The starting design is a 68-residue minibinder built from two helices, and it has no reliable placement on its target, a PRC-barrel domain-containing protein from Eubacteriales. Every structure and outcome here is computed, with none measured at the bench.

Target: MIKGSEFIGLPIKRENEKMMDYRVKDLIYTNNGSTLLAFIIKSPKISNRSTKVVPFKKIKEIQREGLVISSENDIMFSHQVPEIQEALINPIKVIGFHIYNYHGELFGIIKDTIIEKKRGNVIALVISKGIIDDFVEGYSILPLVSYIEFQQDRIFLGDHELNTLFLEGGGLKKLLGIE

Starting design: NSKELEELEKKLNRALGKQFAKAIRKHSKEMAGMSPEEREELFDRLLDEFDDIYDEFEKELEKIKKSQ

Predicted complex (target, then binder):
Amino acid sequence: MIKGSEFIGLPIKRENEKMMDYRVKDLIYTNNGSTLLAFIIKSPKISNRSTKVVPFKKIKEIQREGLVISSENDIMFSHQVPEIQEALINPIKVIGFHIYNYHGELFGIIKDTIIEKKRGNVIALVISKGIIDDFVEGYSILPLVSYIEFQQDRIFLGDHELNTLFLEGGGLKKLLGIE
Amino acid sequence: NSKELEELEKKLNRALGKQFAKAIRKHSKEMAGMSPEEREELFDRLLDEFDDIYDEFEKELEKIKKSQ
Repeated sequence: MIKGSEFIGLPIKRENEKMMDYRVKDLIYTNNGSTLLAFIIKSPKISNRSTKVVPFKKIKEIQREGLVISSENDIMFSHQVPEIQEALINPIKVIGFHIYNYHGELFGIIKDTIIEKKRGNVIALVISKGIIDDFVEGYSILPLVSYIEFQQDRIFLGDHELNTLFLEGGGLKKLLGIE
Repeated sequence: NSKELEELEKKLNRALGKQFAKAIRKHSKEMAGMSPEEREELFDRLLDEFDDIYDEFEKELEKIKKSQ
């Protein structure tokens, strides 16, 4: 697993080649925040017509030194990928979003995402409650559940959703009902 | 079938998220006494431990795919 913030600044490279002059500028998530959809690319040339992107599904391997793609053609303009173009209208960036309870009280700010590397699924959110609380208590982890929806730049959660659900002991196979 | 595997993947993602949150909560007192750098190191170690859990699940998914 990897933090979403760890992608920022990573270079793009082709298989068996040196690093390209492209770096991850930002992330694009699905509109429900559940999956990393694409990377926004900082290119050496400035373009105001369309954003350069790499779809997550085009990543062959995530390495510490860079993101591996198969072809330079996997670096695309956002208008070439309708799902990504649509996501960029109101981008769900997740990091920096405010979390409120249903009484309008600020619970915290999303500091990071926890992402599984195979499919780009977001499994949890790292939440900051403020510098003092983070220092005293550490970060809070909110597991991503299917009923969490992003409303532009914020999330509203009830007290039940704000509590972490704990799974009792046992193997993953037993917990997931596999065999 | 692809719908069954999709639902199983969603169950895994929820279980991983919940287990990771539980692991962080278990260490909350310890983390409160750490420097920022020490907390990041503990956090990264916990991420690596959960990679092993995810790899085990991927092996089980591959077995299911091969049987059907």

Each mutant is compared with the parent, the best design so far. Edits always name binder residues.

The first mutant is K11F, in helix 1, where the lysine has no dependable contacts to read. Predicted binding is weaker. The design still finds no settled position, so contacts cannot explain the loss.

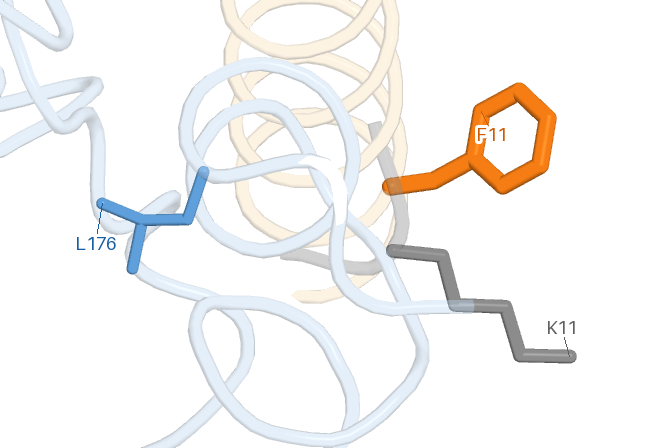
K11F near target L176, with the old side chain gray, the new one orange and target residues blue. Throughout, dashed lines are the polar contacts of just the one model drawn; the text goes by what most predictions agree on, which may be fewer bonds.

L12R/E40D changes one residue in each helix, neither with a known partner. Predicted binding is stronger, and this becomes the parent. The binder now docks, with D40 hydrogen-bonding to target Y139 and R12 close to the like-charged target R119. The hydrogen bond looks more helpful than that charge pairing, but neither edit is tested alone.

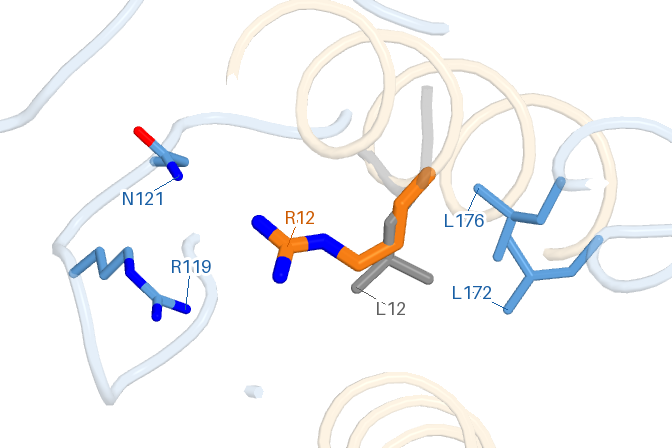
L12R beside target R119, N121, L172 and L176.

F20E replaces a helix 1 ring that rests against target M1, I114 and I141. The predicted binding is far weaker, and the docking becomes uncertain. Burying a carboxylate among these nonpolar side chains is probably too costly.

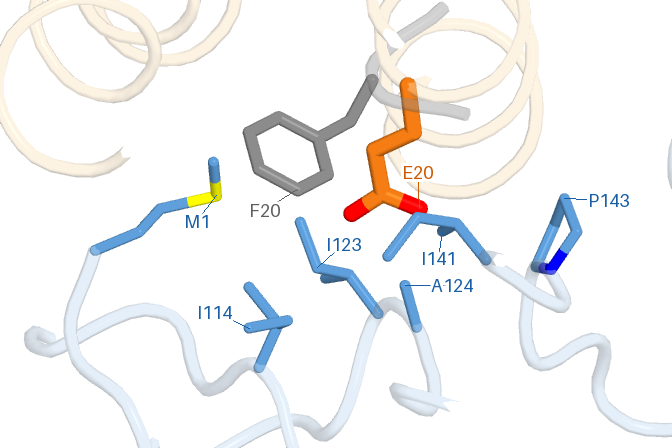
F20E, overlaid on the parent's pose, among target M1, I114, I123 and I141.

In K11A/G17Q, the lysine grazes target L175 and L176, while the glycine lies lightly against target I123, A124 and P143. Predicted binding weakens sharply, and no trustworthy placement remains. Glutamine may crowd a spot where glycine lets the helix approach closely, though the shortened lysine could also contribute.

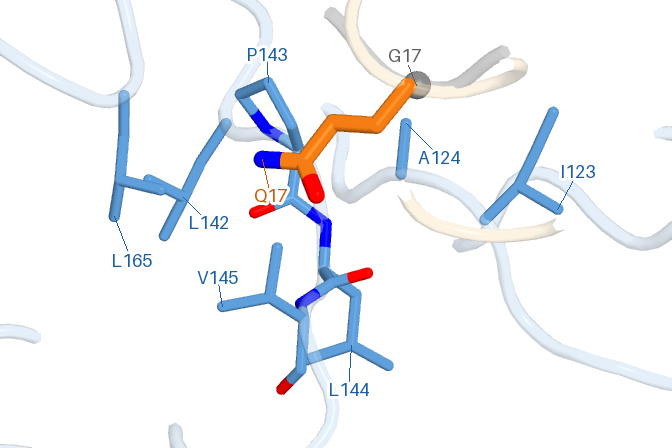
G17Q, overlaid on the parent's pose, near target I123, A124 and P143.

F50Y/E58L alters helix 2, where F50 touches target M1 and E58 forms a salt bridge with target R119. Again binding is predicted to be much weaker, with no settled pose. Leucine cannot keep the charge pair, and tyrosine may bring a hydroxyl into nonpolar surroundings; either could be responsible.

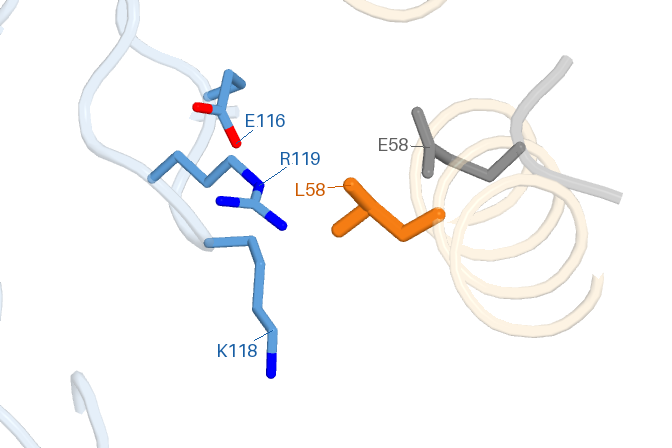
E58L near target E116, K118 and R119.

I24A trims a helix 1 side chain lying against target Y139 and I141. Predicted binding drops, and the placement becomes unreliable. Alanine is probably too short to cover this hydrophobic surface.

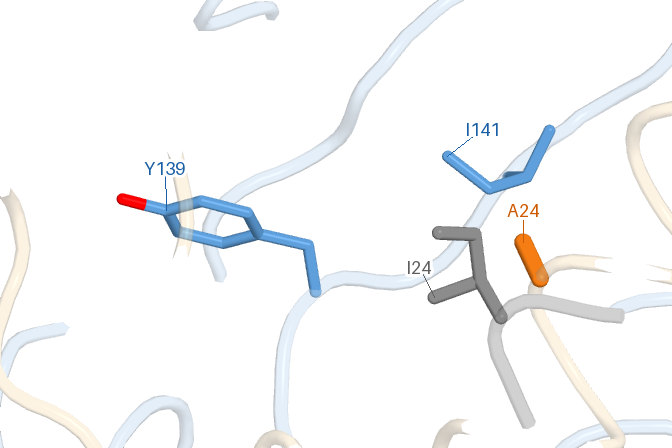
I24A beside target Y139 and I141.

F57Y adds a hydroxyl to a helix 2 ring that contacts target L172. The mutant has stronger predicted binding and is carried forward. Tyrosine reaches both L172 and L176 on the target, and binder K18 gains a salt bridge with target E168. The ring may sit better on this leucine-rich helix, since no hydrogen bond from the hydroxyl appears.

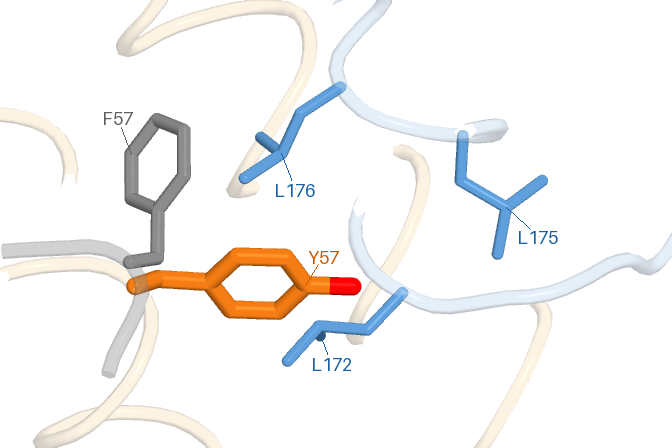
F57Y with target L172, L175 and L176.

R14I replaces a helix 1 arginine that only brushes target L144 and S146. Predicted binding strengthens, making this the parent. Isoleucine settles against target V145, although binder R25 loses a hydrogen bond to the backbone of target F166. A compact nonpolar group likely suits the valine better than a long, charged one.

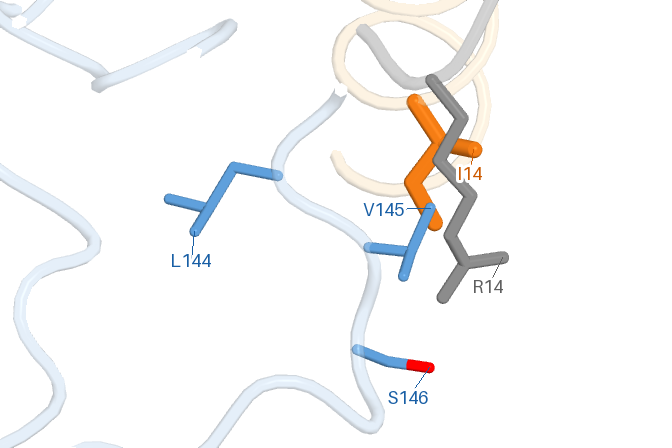
R14I beside target L144, V145 and S146.

A21Q/I24V changes two helix 1 residues that contact target I141, with A21 also touching target P143. Here predicted binding is weaker. Q21 hydrogen-bonds to the backbone of target Y139 and I141, but V24 only skims Y139, and the binder shifts, pulling its N13 off target N121. New hydrogen bonds may not repay a disturbed fit. The loss agrees with I24A, though this pair cannot isolate position 24.

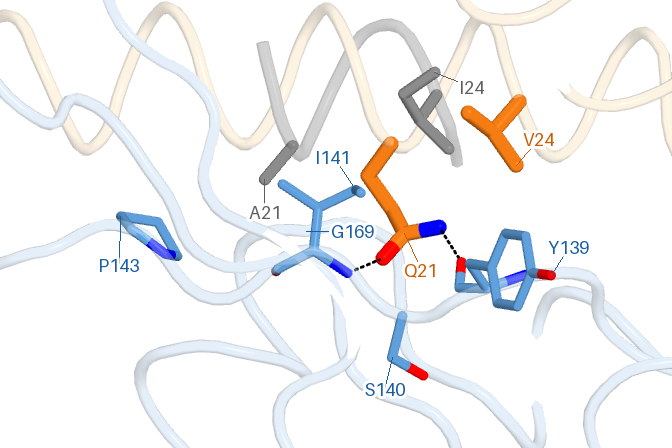
A21Q/I24V near target Y139, S140, I141 and P143.

L16Y enlarges a helix 1 residue in light contact with target I123. The result is far weaker predicted binding. Tyrosine reaches target M1 and I123, but binder F20 and L47 lose their contacts with M1. The ring seems to win its place at the expense of more useful interactions.

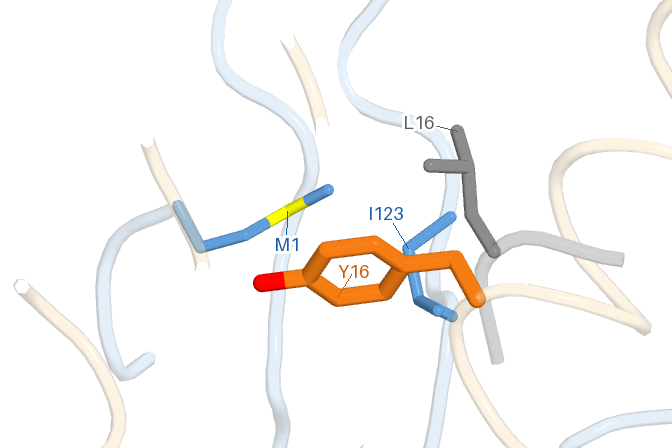
L16Y with target M1 and I123.

E56K reverses a charge in helix 2, at a position with no lasting target partner. Predicted binding falls steeply. The lysine finds no partner either, yet the binder moves, separating its N13 from target N121 and its K18 from target P143. Local contacts do not explain why.

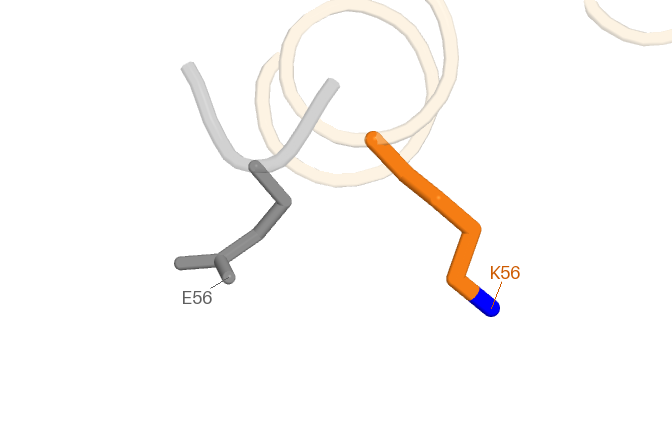
E56K, with no target residue close enough to draw.

K18I/K65W replaces a helix 1 lysine lying against target P143 and a helix 2 lysine with no regular contact. Binding is predicted to be stronger, and both edits pass into the parent. I18 touches target P143, V145 and L167, while binder K11 and I14 now rest on target L175 and A15 on target L172. W65 stays unengaged. Better hydrophobic packing around I18 is the likelier cause, but the edits are not separated.

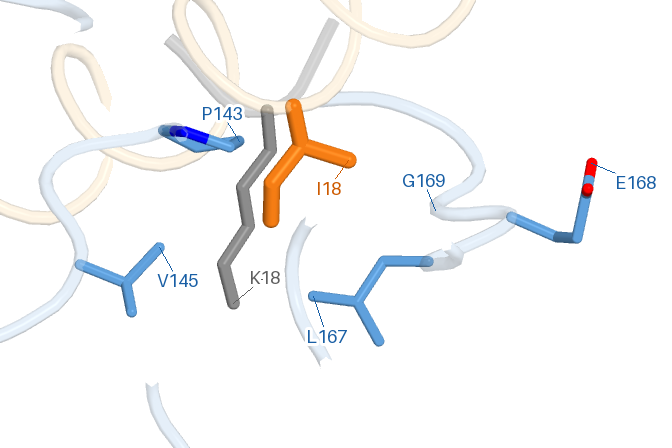
K18I among target P143, V145, L167, E168 and G169.

F20I/E58Y revisits the ring on target M1, I114 and I141 and the salt bridge to target R119. This mutant's predicted binding is weaker. I20 keeps only I114, and Y58 lies along target K118 and R119 without a charge to pair. Nonpolar character alone may be insufficient at position 20, although the lost bridge could also account for the decline.

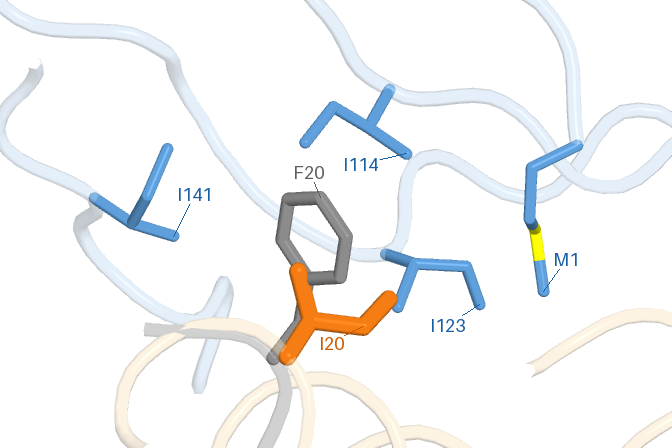
F20I near target M1, I114, I123 and I141.

In Q19Y/F43W, the helix 1 glutamine hydrogen-bonds to the backbone of target G169 and touches G171, while the helix 2 phenylalanine contacts target K3, I114, Y139 and I141. Predicted binding is much weaker. Y19 holds no persistent contact, and W43 keeps only K3 and I114. Both bulkier residues appear to fit less well, and their shares of the loss are unknown.

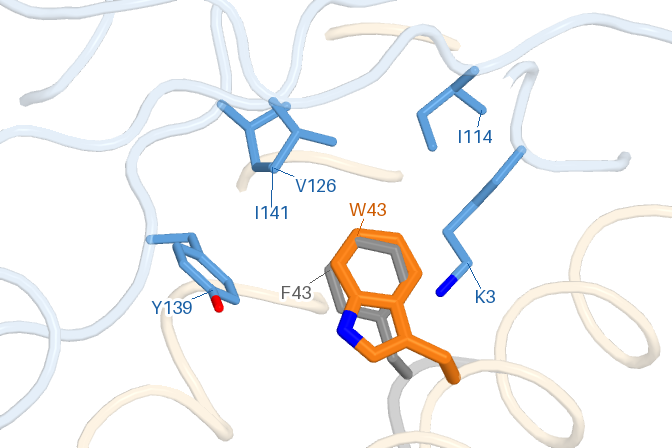
F43W among target K3, I114, V126, Y139 and I141.

E60A shortens a helix 2 glutamate lying against target K173. Predicted binding declines. Alanine touches target L172 instead, while binder Q19 loses its hydrogen bond to target G169 and Y57 leaves target G171. The glutamate's length and negative charge may help position the binder beside the lysine.

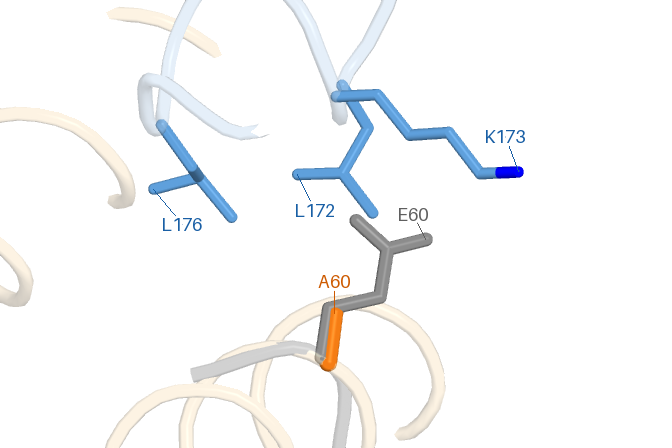
E60A near target L172, K173 and L176.

The best design is therefore L12R/R14I/K18I/E40D/F57Y/K65W, with a confidently modelled interface and far stronger predicted binding than the start.

Final design: NSKELEELEKKRNIALGIQFAKAIRKHSKEMAGMSPEERDELFDRLLDEFDDIYDEYEKELEKIWKSQ

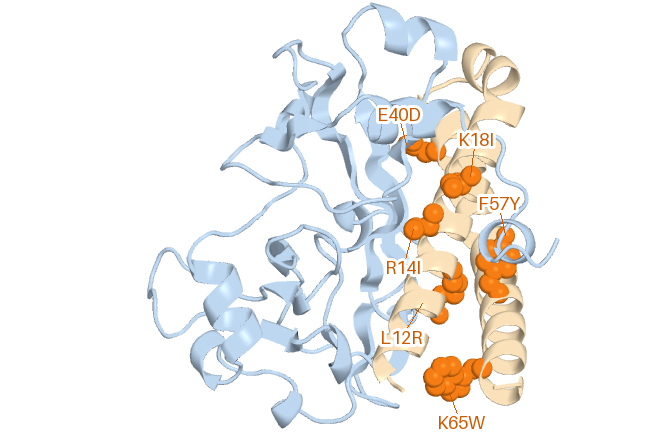
The final complex, with the target pale blue, the binder pale orange and side chains that differ from the start as orange spheres.

The predictions favor a closely fitted hydrophobic center. Binder F20, I24, F43, L47 and F50 together cover target M1, I114, Y139 and I141, with phenylalanine preferred at 20 and isoleucine at 24. Branched nonpolar residues at binder 14 and 18 suit the patch around target V145, and tyrosine at 57 suits the surface at target L172.

Around that center, the favored design keeps polar partners: binder D40 for target Y139, Q19 and R25 for the backbone of the target's L165 to G169 stretch, and acids at 9, 51, 55, 58 and 60 facing target K117, K118, R119 and K173. Several of these are untested individually. The predictions argue against charge at binder position 20, shrinking 24 or 60, and tyrosine at 16, and less certainly against extra bulk at 17, 19, 21 and 43. They also disfavor lysine at 56, even though that position makes no steady contact with the target.